Fitting a nanobody to ribosomal protein bS6

How does a binder cover a greasy patch without stranding the charges beside it? On small ribosomal subunit protein bS6 from Candidatus Roizmanbacteria, the site mixes hydrophobic strand residues with acidic and basic side chains, and burying a charge without a partner is costly. Every structure and binding outcome here is a computed prediction, and none has been measured.

Target: MNIYELVFITKDGDIALLKNTEKIISSFEGKVTSQEDLGMKQFAYKIKGLTQGSYHVWKIQLMQNKIKELKNKFNLEEQIIRYLLLKNED

Starting nanobody: QVQLVESGGGLVQPGGSLRLSCAASRSILNIWRMGWYRQAPGKERESVASHTKFGVTKYADSVKGRFTISRDNAKNTVYLQMNSLKPEDTAVYYCTTADLSLGEESWGQGTQVTVSS

Predicted structure:
Amino acid sequence: MNIYELVFITKDGDIALLKNTEKIISSFEGKVTSQEDLGMKQFAYKIKGLTQGSYHVWKIQLMQNKIKELKNKFNLEEQIIRYLLLKNED
Amino acid sequence: QVQLVESGGGLVQPGGSLRLSCAASRSILNIWRMGWYRQAPGKERESVASHTKFGVTKYADSVKGRFTISRDNAKNTVYLQMNSLKPEDTAVYYCTTADLSLGEESWGQGTQVTVSS
């Protein structure tokens, strides 16, 4: 298992959406090891017609062979405006 | 897709300074993380410096106090100021960006830095 930084943006800080995101990660045998909520932030330019979004910075443990499947699932989640899944090299 | 072009590498004597530049083909205003990696011959690529959009900056222990990462948003350029250079800093240096608008990480082609008498 590797540690990844998951940065994702939602329209608001809906707790039900965050719980759903955690369940998605768990469904691929991932584990959320930390959650940081940075709150609502303005975008430098519009993303999906929005001028702002709620930023979430999570650390997750996930097997490398599950990365593609997790990304495919996140790509189908309309309430996740954007995300980055970055290998943690700290 | 973001294209990144590094420049400013070269040969320098120990104790000298260089400033690396990384010109991005797109605006860097929505970049989540920008950073510099290096790879010396026969070694794995290692993180040197990184900066996130909201101000978290990290440096490798081996470069703390000597290197400074910065950005110029108007020029879409990321910088690495390298002071008090040592022979151990000899490597190819790569610029990276993680762009939230694109959902992807991009890498430059690298620029050689050689610190030698």

Numbering runs sequentially along each chain and follows no antibody scheme. Each mutant is made from, and compared with, the best design so far, called the template.

Q: Does W32Y, in CDR1, undermine what the template does well?

A: No, it is predicted to keep pace, and the template stays. Like Trp32, Tyr32 hydrogen-bonds to target Glu5 and covers Val7 and Leu84. The smaller ring gives up target Leu38, Tyr55 and Val57 but reaches Leu86, while binder Lys53 and Leu100 gain contacts. Either aromatic donor seems to suit this mixed surface.

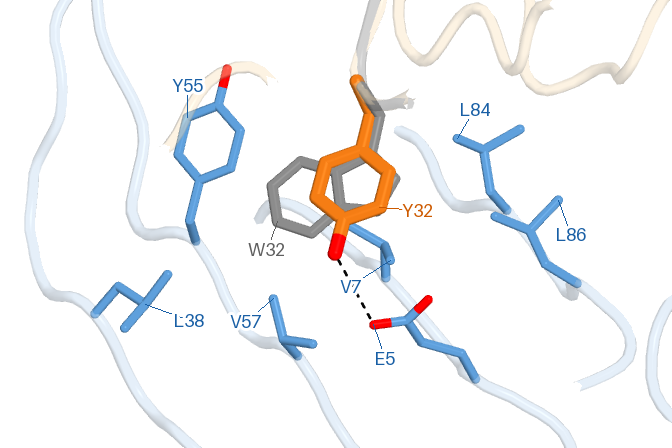
W32Y near target Glu5, Val7 and Leu84, with the old side chain gray, the new one orange and target residues blue. Each close-up shows one of several predicted models, with close polar atoms joined by dashes; a bond that most other predictions lack is treated as absent in the text.

Q: What do N30I, A98S, L100T and E105Q together do to predicted binding?

A: Decline, and a steep one, with no reliable pose. Isoleucine lacks the amide with which Asn30 can bond to the target's Ala44 backbone. In CDR3, serine and threonine bring hydroxyls to positions that lay against target Leu84, and Glu105, beside target Leu86, loses its charge. The blame cannot be divided.

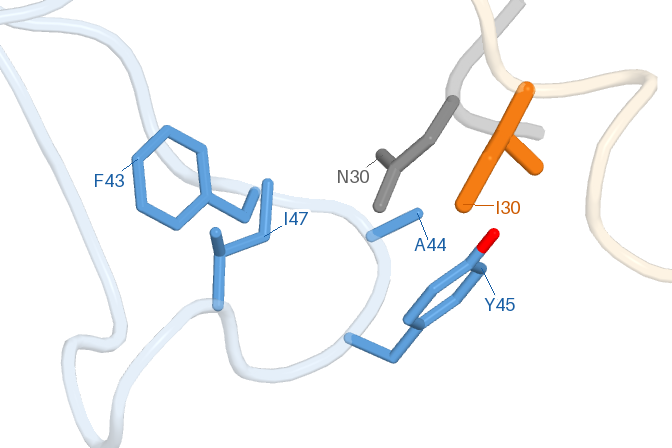
N30I, laid onto the earlier pose, near target Ala44 and Tyr45.

Q: Would L29W, K53L, K58H and D99F hurt how this binder sticks?

A: Yes, they are predicted to hurt badly, and the placement becomes uncertain. Of the four original residues, only Leu29 rests firmly on the target, at Ala44. The two large new rings may be hard to accommodate, but the old contacts do not explain so large a loss.

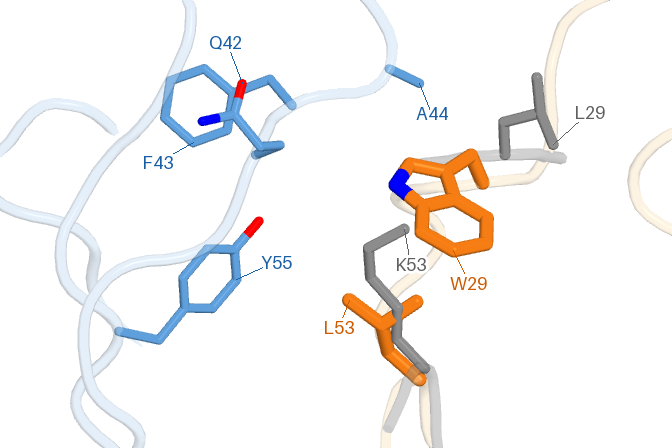
L29W and K53L near target Ala44 and Tyr55.

Q: Does G103V, in CDR3, favour binding or disfavour it?

A: It disfavours predicted binding, leaving no dependable pose. Gly103 only grazes target Tyr83 and Leu84. Perhaps the loop needs glycine's flexibility, or has no room for a branched side chain.

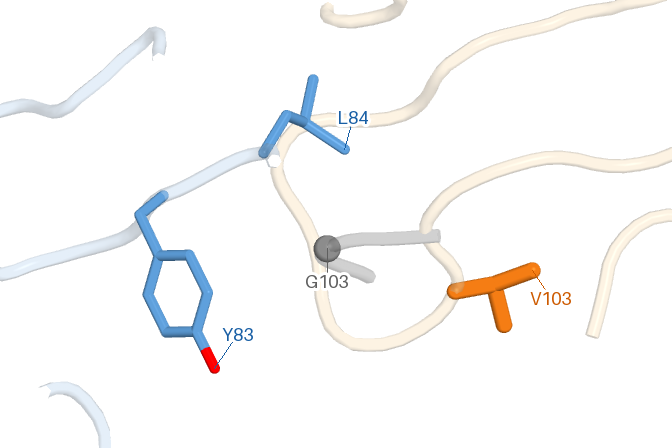
G103V, laid onto the earlier pose, near target Tyr83 and Leu84.

Q: Do S27G, N30H, F54M and A98P undermine the template?

A: Yes, severely, in the prediction, and no clear pose emerges. Ser27 hardly meets the target, but Asn30 bonds to its Ala44 backbone, Phe54 covers its Leu38, Lys41 and Tyr55, and Ala98 sits on its Leu84 and Leu86. Losing the amide or the phenyl ring could matter, as could proline's constraint on CDR3.

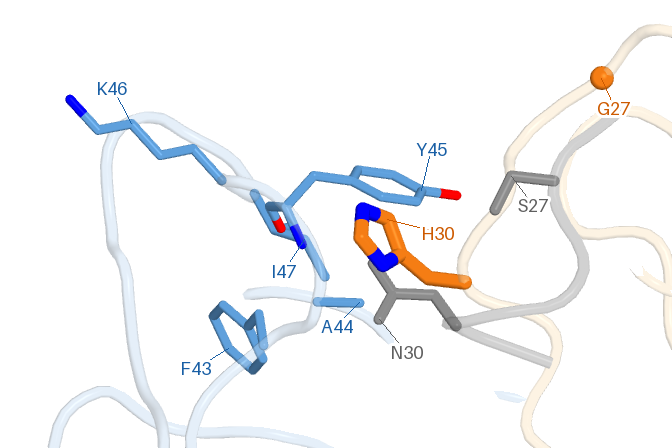
N30H and S27G, laid onto the earlier pose, near target Ala44 and Tyr45.

Q: What verdict describes the predicted effect of L29R, W32Y, K53M and K58R?

A: Improvement, and this mutant becomes the template. In CDR2, Met53 lies against target Tyr55, which lysine only brushed, and Arg58 forms a salt bridge with target Asp90 where lysine had no steady contact. Binder Arg33 and Ser50 also engage target Glu89. Tyr32 keeps the bond to Glu5, while Arg29 loosens the contact with Ala44. Better pairing with the target's acidic tail is a plausible cause, though no substitution can claim the credit alone.

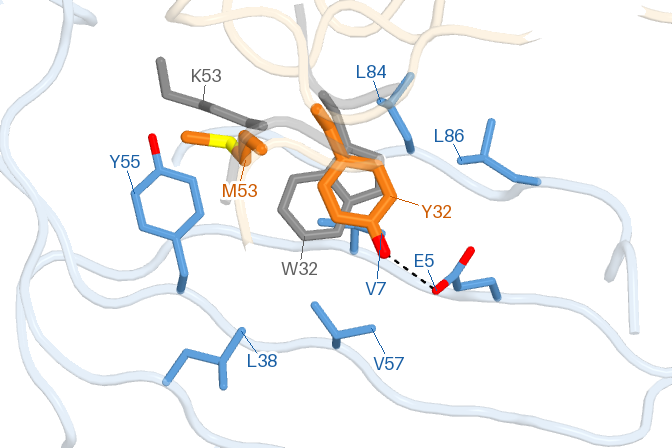
W32Y and K53M near target Glu5, Val7 and Tyr55.

Q: Would R33K, in CDR1, hurt binding?

A: No, it should help, by the prediction, and it is carried forward. Lys33 keeps both of arginine's salt bridges, to target Glu5 and Glu89, and drops the contact with Leu86. The compact ammonium group may fit better between the two acids, although no added contact accounts for the gain.

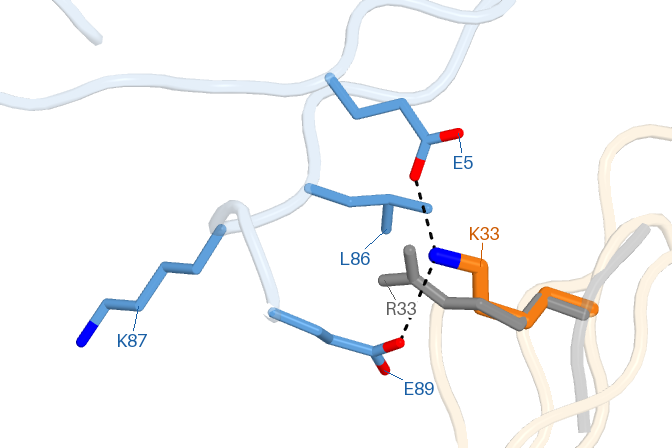
R33K near target Glu5, Leu86 and Glu89.

Q: Do S27A, Y32E, S50N and S101A favour binding or disfavour it?

A: They strongly disfavour it in the model, which finds no trustworthy pose. Glu32 replaces an aromatic donor with an acid where target Glu5 would probably repel it. Ser50's hydroxyl, bonded to target Glu89, and Ser101's, bonded to target Tyr45, disappear too, so there are several suspects.

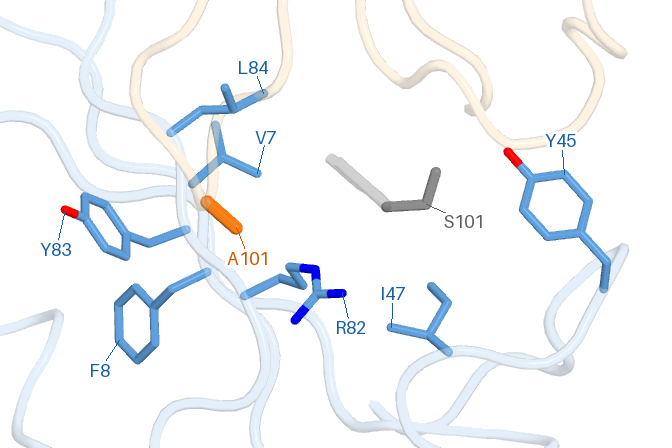
S101A, laid onto the earlier pose, near target Tyr45, Ile47 and Arg82.

Q: Does S101T, in CDR3, undermine the template?

A: No, predicted binding holds level, and serine stays. Thr101 keeps the backbone hydrogen bond to target Arg82 and the contact with Ile47, but loses Tyr45. Binder Asn30 also loses its bonds to the target backbone, so these polar contacts seem individually less decisive than they look.

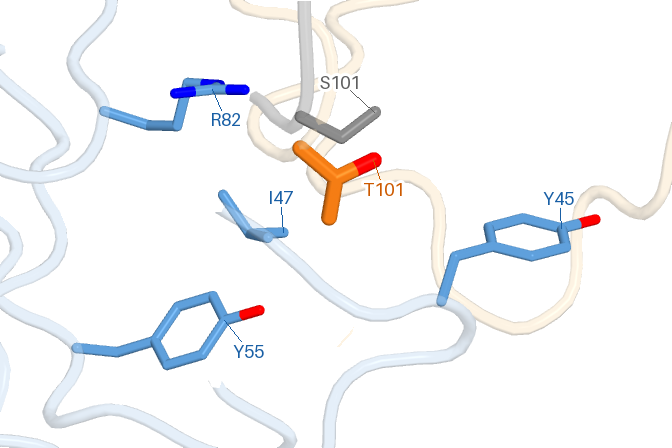
S101T near target Tyr45, Ile47 and Arg82.

Q: What follows for predicted binding from R29M, M53W, D99W and L100I?

A: Decline, a large one, with the pose unresolved. Leu100 nestles among target Val7, Ile9, Tyr55, Tyr83 and Leu84, and isoleucine, branching nearer the backbone, may fit poorly. The two tryptophans could equally crowd the interface, one of them replacing Met53 against target Tyr55.

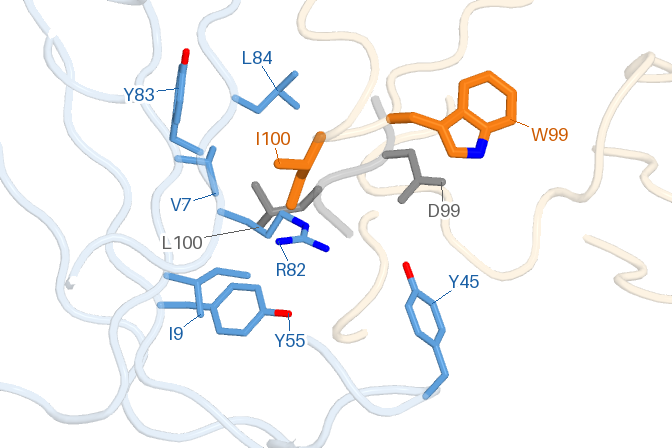
L100I and D99W near target Val7, Ile9, Tyr45 and Leu84.

Q: Would L102A, in CDR3, hurt how the binder sticks?

A: No, likely no real effect on predicted binding, and the template stands. Leucine and alanine both just skim target Arg82, so the larger side chain apparently buries little.

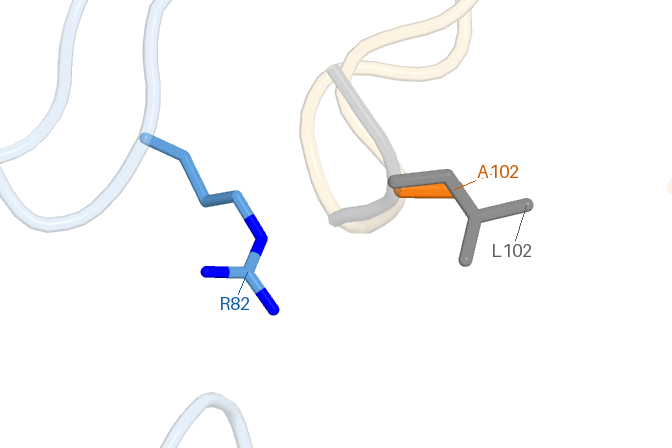
L102A near target Arg82.

Q: Does I28H, in CDR1, favour binding or disfavour it?

A: It favours predicted binding, giving a new template. Neither isoleucine nor histidine contacts the target steadily, but the neighbours shift. Binder Arg29 now rests on target Tyr45 rather than Ala44, Asn30 packs against Ile47 instead of Ala44 and Tyr45, and Tyr32 reaches Leu84. The benefit is presumably indirect, through the way the loop sits.

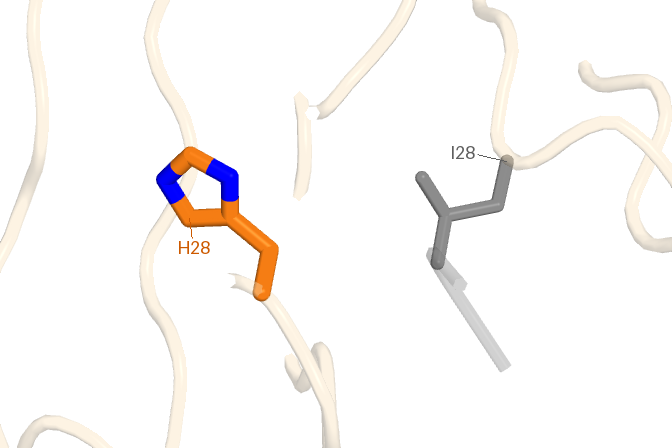
I28H, with the old binder laid onto the new pose and no target residue close enough to draw.

Q: Do Y32L, S50H, F54T and D99L undermine the template?

A: Yes, heavily, according to the model, and no pose is convincing. Leu32 cannot replace tyrosine's hydrogen bond to target Glu5, and Thr54 offers far less surface to target Leu38 and Tyr55. His50 also replaces a hydroxyl paired with target Glu89. Any of these might contribute.

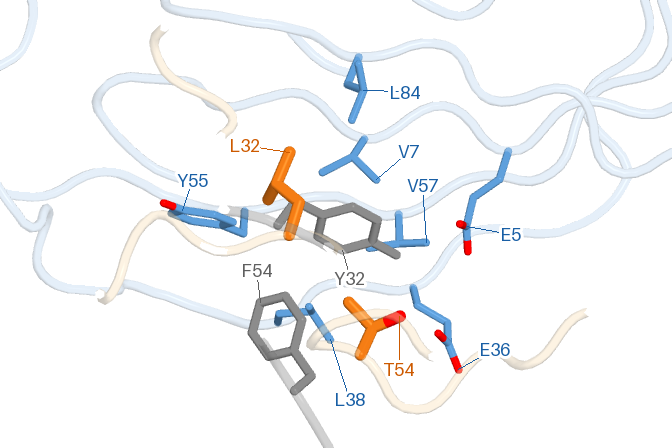
Y32L and F54T near target Glu5, Val7, Leu38 and Tyr55.

Q: What verdict fits the predicted consequence of Y32M, K33N, S101W and E104N?

A: Decline, a sharp one, without a credible pose. Met32 and Asn33 remove both the hydroxyl and the positive charge that met target Glu5, along with the salt bridge to Glu89. That could leave the acids poorly partnered, though the bulk of Trp101 near target Arg82 is another candidate.

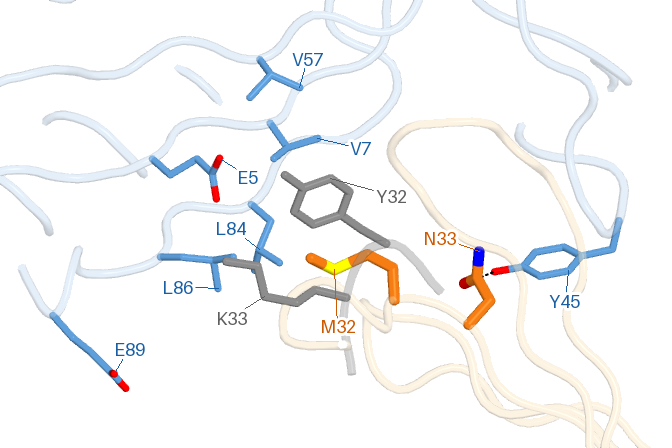
Y32M and K33N near target Glu5, Val7 and Glu89.

Q: Would F54G, in CDR2, hurt binding?

A: Yes, it is predicted to hurt. Phenylalanine spans target Leu38, Lys41 and Tyr55, whereas glycine scarcely reaches Leu38. Binder Met53 picks up Lys41, but that apparently cannot make up for the missing ring.

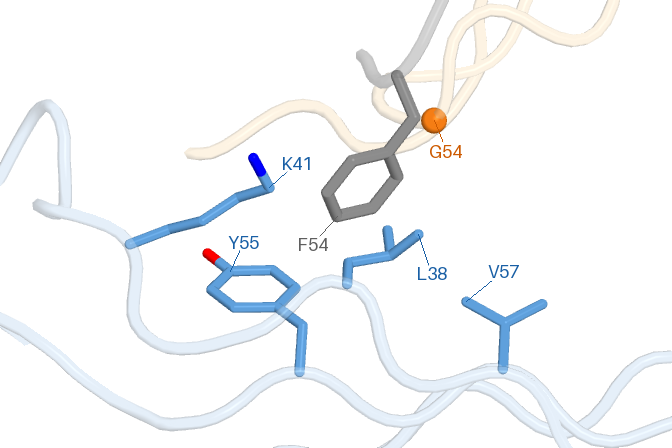
F54G near target Leu38, Lys41 and Tyr55.

Q: Do R29S, N30L, R58K and G103N favour binding or disfavour it?

A: They disfavour it, in the prediction. Ser29 nearly lets go of target Tyr45, and Leu30 loses asparagine's bonds to the target backbone, though binder His28 gains one. Lys58 still pairs with target Asp90 but sits near the like charge of target Lys59, and Asn103 remains peripheral. Binder Lys33 and Ser50 lose their bonds to Glu89, so the cost may be spread widely.

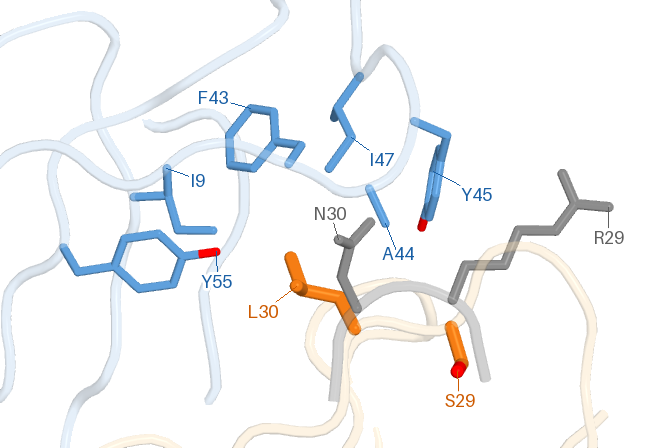
N30L and R29S near target Ala44, Tyr45 and Ile47.

Q: Does F54Y undermine what the template does well?

A: No, it keeps pace in the prediction, and phenylalanine stays. Tyr54 holds target Leu38 but loses Lys41 and Tyr55, while binder Leu100 loses target Val7 and Tyr83. Set beside glycine, this suggests that having a ring here matters more than its exact contacts.

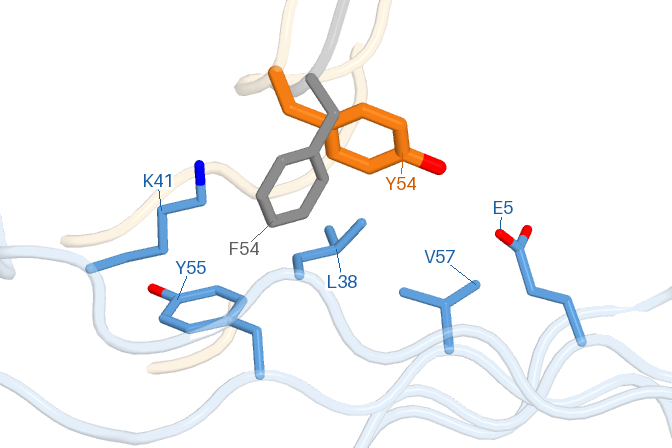
F54Y near target Leu38, Lys41 and Tyr55.

The best design overall carries I28H, L29R, W32Y, R33K, K53M and K58R. It is predicted to bind far better than the start, with a confidently modelled interface.

Final nanobody: QVQLVESGGGLVQPGGSLRLSCAASRSHRNIYKMGWYRQAPGKERESVASHTMFGVTRYADSVKGRFTISRDNAKNTVYLQMNSLKPEDTAVYYCTTADLSLGEESWGQGTQVTVSS

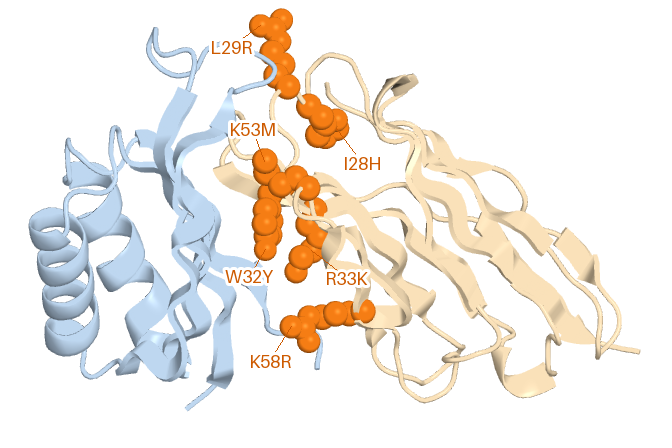
The final complex, with the target pale blue, the binder pale orange and side chains that differ from the start as orange spheres.

What, then, does this target want? The predictions favour hydrophobic cover for its strands and partners for its acids. At binder position 32 they favour an aromatic donor, tyrosine or tryptophan, that covers target Val7 and bonds to Glu5. At 33 they prefer lysine to arginine between target Glu5 and Glu89, and at 54 they prefer a ring over target Leu38. The best design also sets Leu100 in the hydrophobic patch, Met53 on target Tyr55, Asn30 against the target's loop backbone, Ser50 at Glu89 and Arg58 at Asp90, though none of these is tested alone.

Histidine is favoured at binder position 28 despite making no steady contact, while threonine at 101 and alanine at 102 are tolerated. The predictions argue against glycine at 54 and valine at 103. Less certainly, since those substitutions come in groups, they warn against stripping target Glu5 of its partners or crowding CDR3 with large rings.